Interviewer: The target is glutaredoxin from Mycobacteriaceae: MITAMLYMQPGCIESVSAAAVLAEHRVPFLTQDVRTSEDAAVEVVDWYRTDRPDDVPATPVVVLLGGEVCFGAMQLHAHLSGLGEMTEAVAA

The starting minibinder is: MRRRSGRSEIDIDELIRLVRRWIRRTIERARAESSSGSGGLTMEQAGILDFLRFALEALRRRKAAQ

Predicted complex (target, then binder):
């Protein structure tokens, strides 16, 4: 079951990092290439208009099933690492 | 997949204006940097412009379809 959408560009190092973070945390995801998918390009611009209007839009952007939007691989890693720690604490 | 409630009523004209502004600022920054050194865009600047120009075309098509 897919639980994330990764908006990315081929050749973008940060996009590759975000894909690796999702795979490391075993998050099933689909990718959208913002240079070939018009819907993806518009989504990324609109997320930046809404949440980061002072920043020039960039990839990656990751949208999680719960509605969380992560801008960049570092924010994604921090978010998933926080969730993982919470899950481990409960299981322990 | 949860999107913000107002997303179905995106102001396409506002987005077009913002993307054009981001393109202009990127070009102006590249020009300023070129004046102090060799001319042309960096690879990063070229990538940003390619993405923004594609997004601009996508927005114009959406507007035309309304």

Designer: All structures and outcomes here are computed predictions, with no experimental confirmation.

Interviewer: Binder M1 has no steady contact, while R61 forms a salt bridge with target E38. Is M1Q with R61M predicted to out-bind the start?

Designer: No, it falls short. Q1 stays free and M61 only grazes E38, so the lost charge pairing is the likely cost.

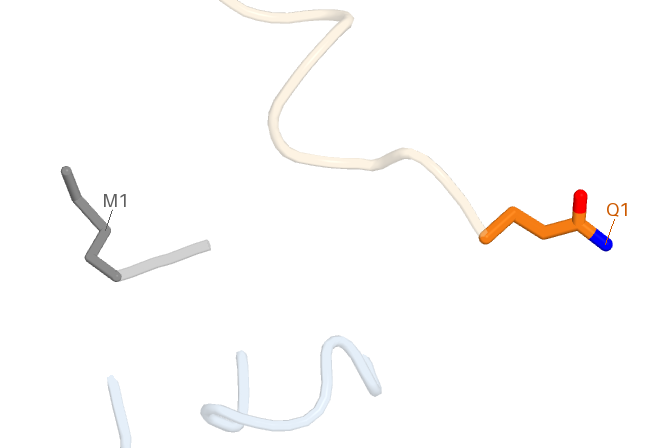
M1Q is shown with the old side chain gray and the new orange; target residues, blue in close-ups, are too distant to appear. Only one of the repeated predictions is pictured each time, with dashes for its possible hydrogen bonds; some don't hold up in repeat predictions, and the text doesn't count them.

Interviewer: Binder V19 touches target V45, and F54 covers target V34 through E38 plus A41. Do V19L and F54V tighten or loosen the modelled complex?

Designer: They loosen it. L19 still meets V45, but V54 keeps only R35, E38 and A41. Valine probably covers too little surface, despite added packing elsewhere.

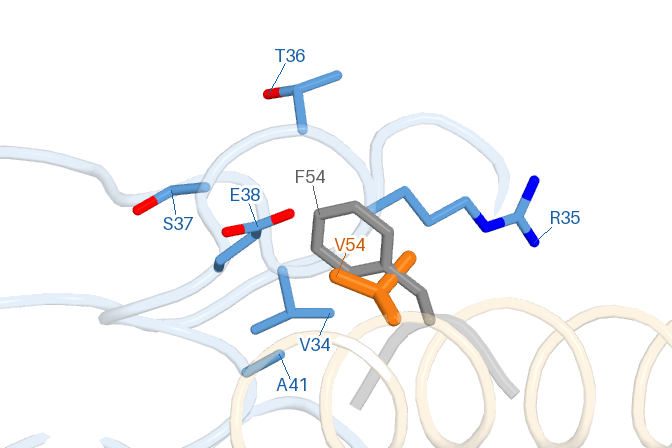
F54V is shown with target V34 through E38 and A41.

Interviewer: Binder I10 rests on target D46, and A58 on target E38. What is the predicted verdict on I10V with A58M: tighter, looser or the same?

Designer: Much looser, with no reliable bound arrangement. Methionine may crowd the interface, but either substitution could be responsible.

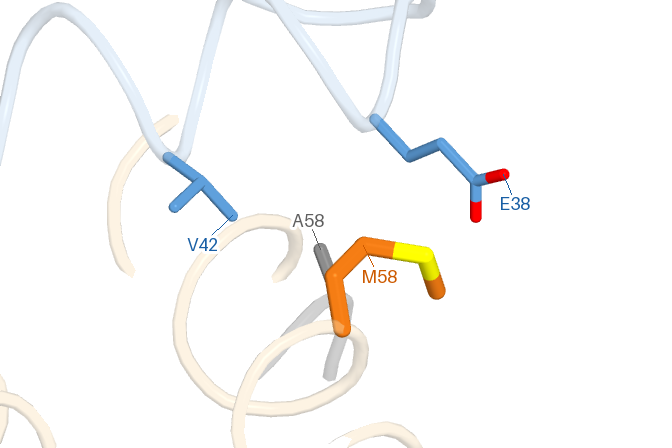
A58M is shown with target E38 and V42.

Interviewer: Binder E14 lies against target R49. Would you expect E14D, with A58G beside target E38, to loosen the hold?

Designer: Yes, greatly, and the prediction cannot place the binder with confidence. Glycine might destabilize the second helix, though no contacts establish that.

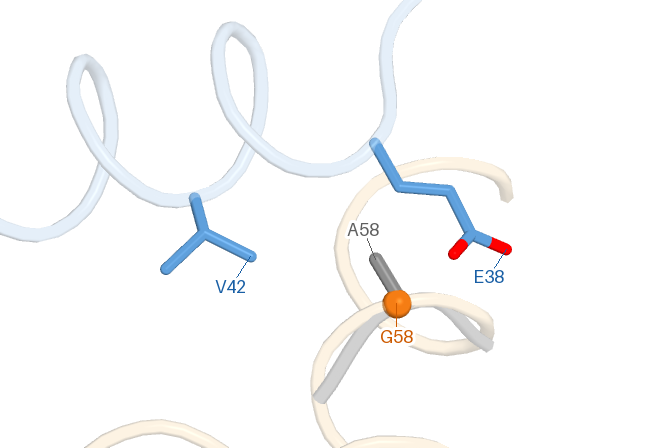
A58G is shown with target E38 and V42.

Interviewer: Binder L52 touches target P57, and R61 pairs with target E38. Can L52Y with R61W out-bind the start in the model?

Designer: No, it falls far short, without a dependable pose. Added bulk and the lost positive charge are both plausible causes.

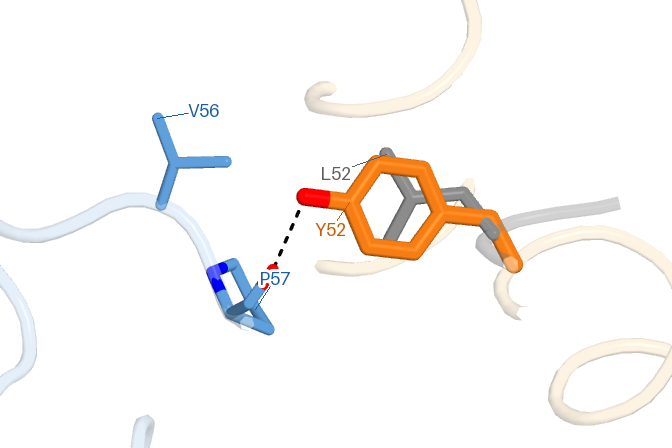
L52Y is shown with target V56 and P57.

Interviewer: Binder R2 has no steady partner, while E14 meets target R49. Do R2I and E14S tighten or loosen the predicted complex?

Designer: They loosen it. I2 remains free, and S14 hardly reaches R49, suggesting that lost packing goes uncompensated.

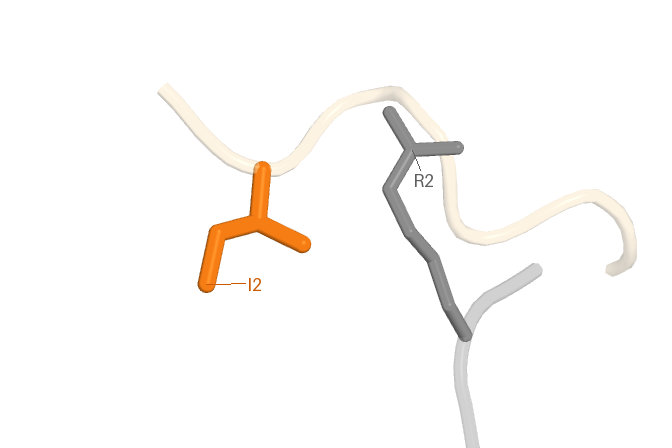
R2I is shown with no target residue nearby.

Interviewer: Binder E14 and L18 both touch target R49. What is the computed verdict on E14K with L18F?

Designer: Tighter, and this becomes the current lead. F18 lies against target V45, Y48, R49, P53 and P57, while binder W22 gains target D54 and D55. K14 only brushes the like-charged R49, so the ring's broader packing is the likelier benefit, though its effect isn't isolated.

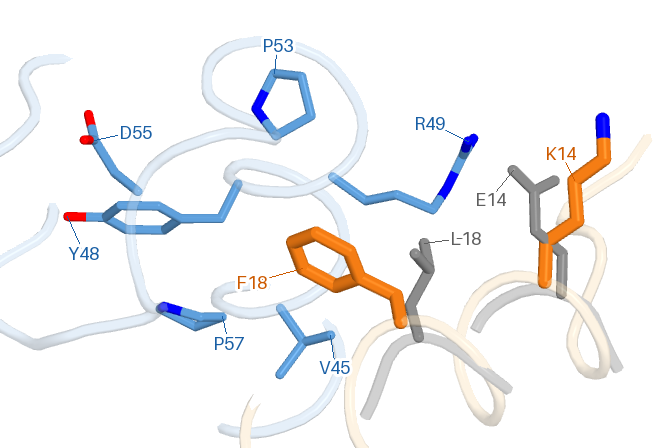
L18F and E14K are shown with target V45, Y48, R49, P53, D55 and P57.

Interviewer: Binder L15 touches target V45, D46 and R49; F51 touches target V34, A41, V44, V45 and P57. Would you expect N at 15 and W at 51, L15N and F51W, to loosen the hold?

Designer: No, the predicted hold tightens, and both join the current lead. N15 packs against V45 and D46 and hydrogen-bonds to D46 and R49. W51 keeps the old contacts and adds target Q9 and A58. An amide beside charged residues and a larger ring on a hydrophobic patch may both help.

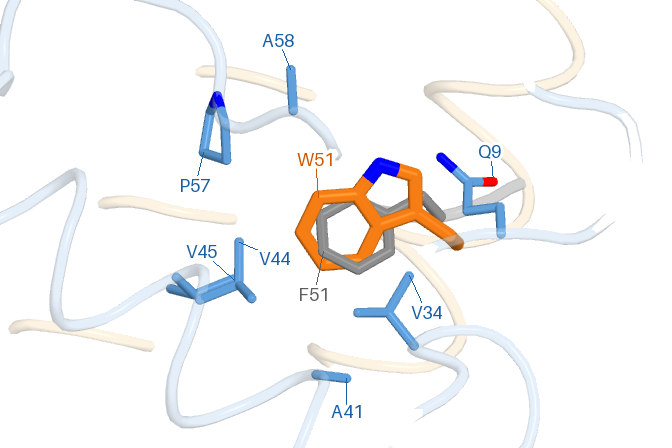
F51W is shown with target Q9, V34, A41, V44, V45, P57 and A58.

Interviewer: Binder M1 and G6 make no lasting contacts. Is M1N with G6P predicted to out-bind the current lead?

Designer: No, it ties, so neither is kept. N1 stays free, and P6 meets target E43, apparently adding little.

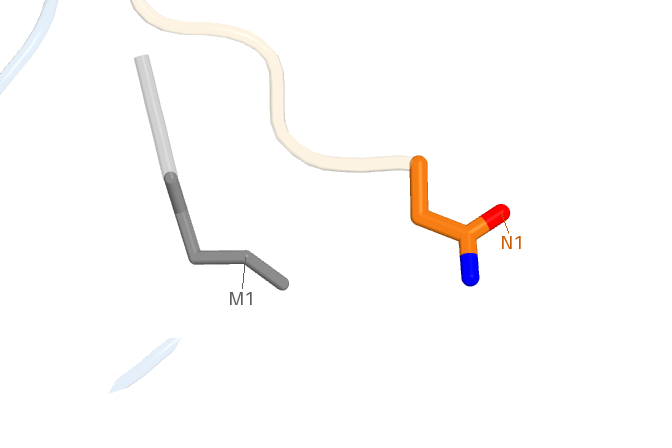
M1N is shown with no target residue nearby.

Interviewer: Binder R4 now has no steady partner, and G47's backbone hydrogen-bonds to target R35. Do R4S and G47E tighten or loosen the modelled complex?

Designer: Neither, so the current lead stays. S4 is free and E47 preserves the bond, presumably because it needs only the backbone.

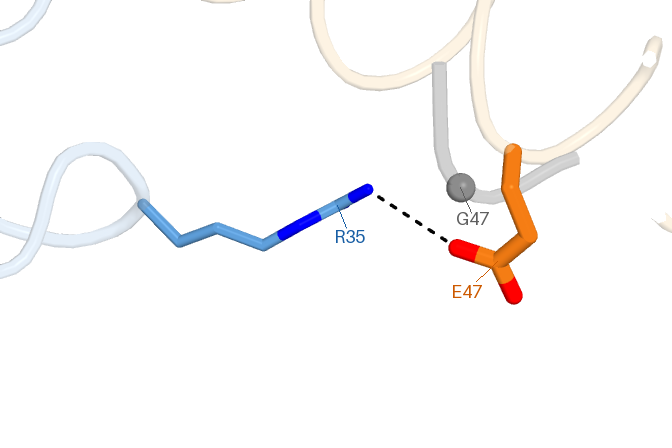
G47E is shown with target R35.

Interviewer: Binder L52 meets target P57, and F54 spans the stretch around target R35. What is the predicted verdict on L52V with F54Y?

Designer: Looser. V52 only skims target V56 and P57. Y54 hydrogen-bonds to the target backbone at V34 and R35 but loses T36, S37 and E38. The new bonds seemingly cannot repay the lost packing.

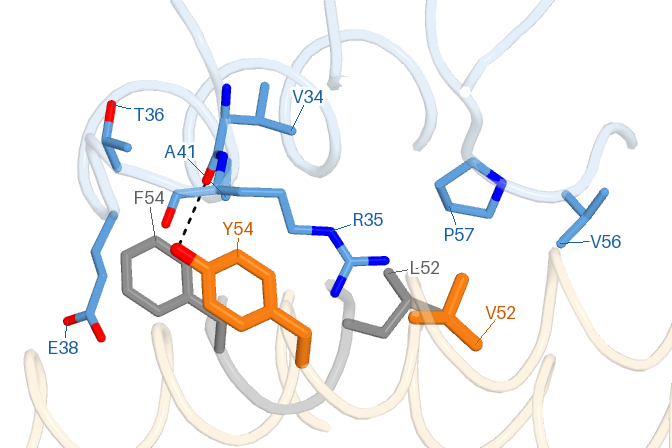
F54Y and L52V are shown with target V34, R35, T36, E38, A41, V56 and P57.

Interviewer: Binder R2 grazes target G67, and L59 rests on target V42. Would you expect R2F with L59P to loosen the hold?

Designer: Yes, the predicted hold weakens sharply, and the binder shifts. F2 finds target T3 through M5 and V63 through L65. P59 still touches V42, but binder N15 loses its bond to target D46. Proline may disturb the helix, or F2 may favor a poorer position.

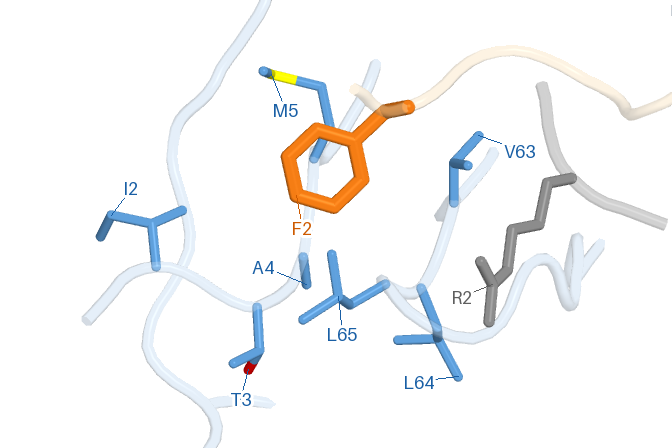
R2F is shown with target I2 through M5 and V63 through L65.

Interviewer: Binder R7 brushes target E43, and D50 forms a salt bridge with target R35. Can R7N with D50Q out-bind the current lead in the model?

Designer: No, it ties and is set aside. N7 has no steady contact and Q50 scarcely meets R35, suggesting this bridge is dispensable.

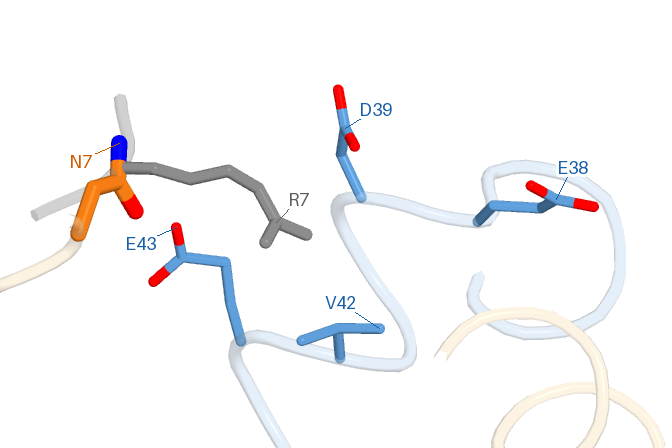
R7N is shown with target E38, D39, V42 and E43.

Interviewer: Binder V19 sits on target V45, and F54 on the stretch around target R35. Do V19Y and F54W tighten or loosen the computed complex?

Designer: They loosen it greatly, leaving no trustworthy pose. Either larger side chain might overfill its site.

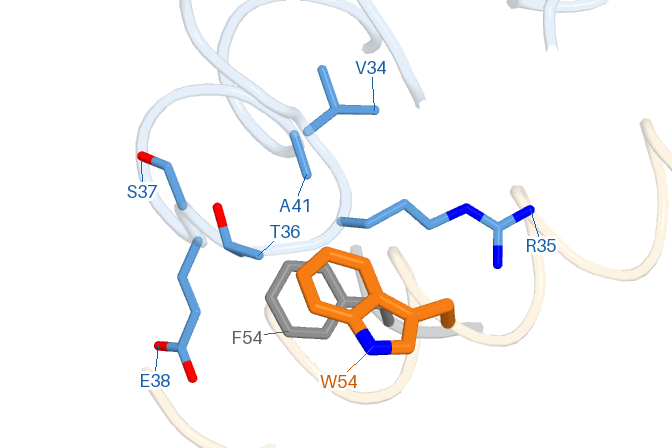
F54W is shown with target V34 through E38 and A41.

Interviewer: Binder N15 hydrogen-bonds to target D46 and R49, and A58 touches target E38. What is the modelled verdict on N15E with A58M?

Designer: Much looser. E15 gains a salt bridge with R49 but puts negative charge beside D46, while M58 still touches E38. Repulsion is plausible, although both designs containing A58M fare badly, so bulk may contribute.

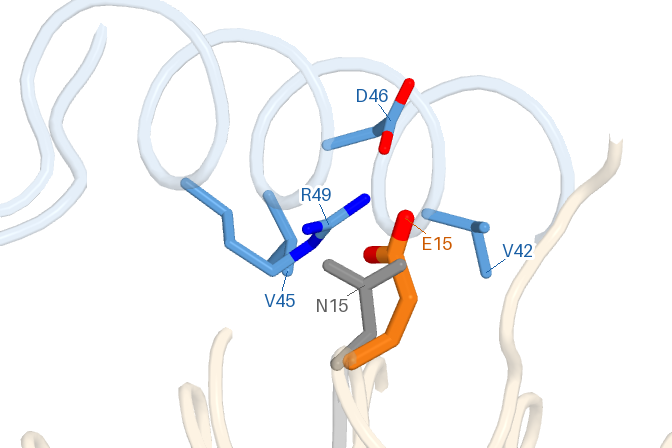
N15E is shown with target V42, V45, D46 and R49.

Interviewer: Binder L52 and L59 contact target P57 and V42, respectively. Would you expect L52V with L59Y to loosen the hold?

Designer: Yes, by a large predicted margin. V52 loses steady contact, while Y59 meets target V42 and V45 and hydrogen-bonds to V42's backbone. Binder I10 and N15 lose V42 and V45, respectively, so tyrosine may displace neighbors while valine leaves a gap.

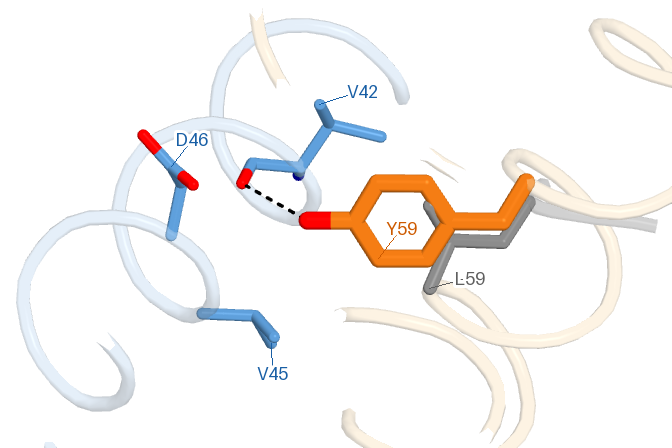
L59Y is shown with target V42, V45 and D46.

Interviewer: Binder F54 covers target V34 through E38 and A41, and R61 pairs with E38. Is F54A with R61A predicted to out-bind the current lead?

Designer: No, it falls far short. Neither alanine keeps a steady contact, probably because both are too short to reach.

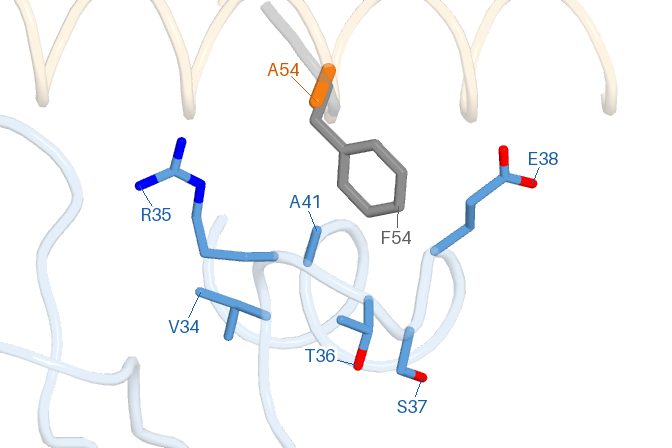
F54A is shown with target V34 through E38 and A41.

Interviewer: Binder D50 pairs with target R35, and A55 sits against target A41. Do D50E and A55K tighten or loosen the modelled complex?

Designer: They loosen it severely, and placement becomes uncertain. Since position 50 tolerates glutamine, I suspect lysine crowds the space at 55.

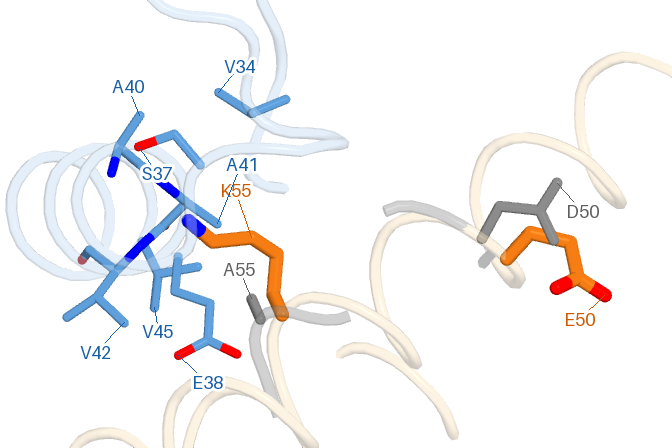
A55K and D50E are overlaid on the current lead's pose, near target residues including E38, A41 and V42.

Interviewer: Binder R2 and I48 lightly touch target G67 and V56, respectively. What is the predicted verdict on R2N with I48T?

Designer: About the same, so neither is kept. N2 is free and T48 still grazes V56; such marginal contacts probably contribute little.

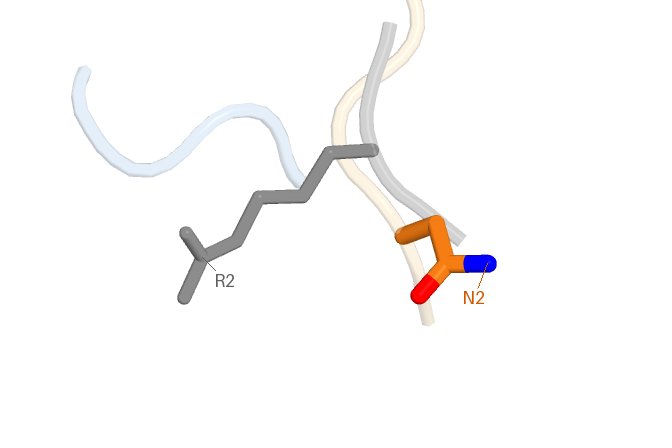
R2N is shown with no target residue nearby.

Interviewer: Which design is best overall?

Designer: The one carrying E14K, L15N, L18F and F51W. It has a confidently modelled interface and far better predicted binding than the start: MRRRSGRSEIDIDKNIRFVRRWIRRTIERARAESSSGSGGLTMEQAGILDWLRFALEALRRRKAAQ

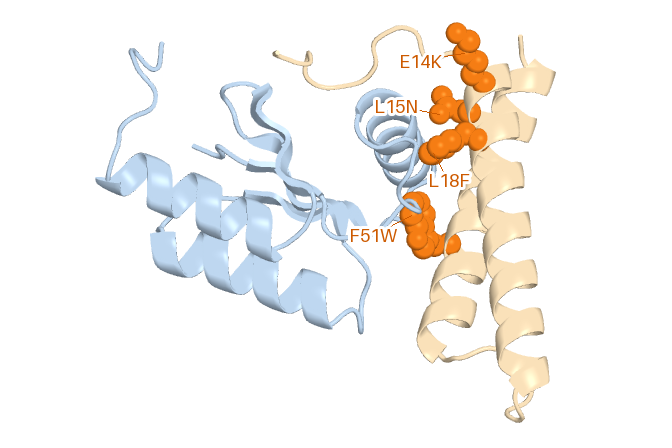
The final complex shows the target pale blue, the binder pale orange and the substituted side chains as orange spheres.

Interviewer: What does this target want from a binder?

Designer: The predictions favor aromatic F18 and W51 over the target's V45 and P57 surface, supported by binder W22 and L52. They favor neutral, hydrogen-bonding N15 beside target D46 and R49, and phenylalanine at binder 54 along target V34 through E38. Keep binder A55 and A58 small, L59 against target V42, and R61 paired with target E38.

Avoid resizing binder F54, shortening L52, negative charge at 15, and glycine at 58 or proline at 59. Because the substitutions come in pairs, each of these preferences remains an inference.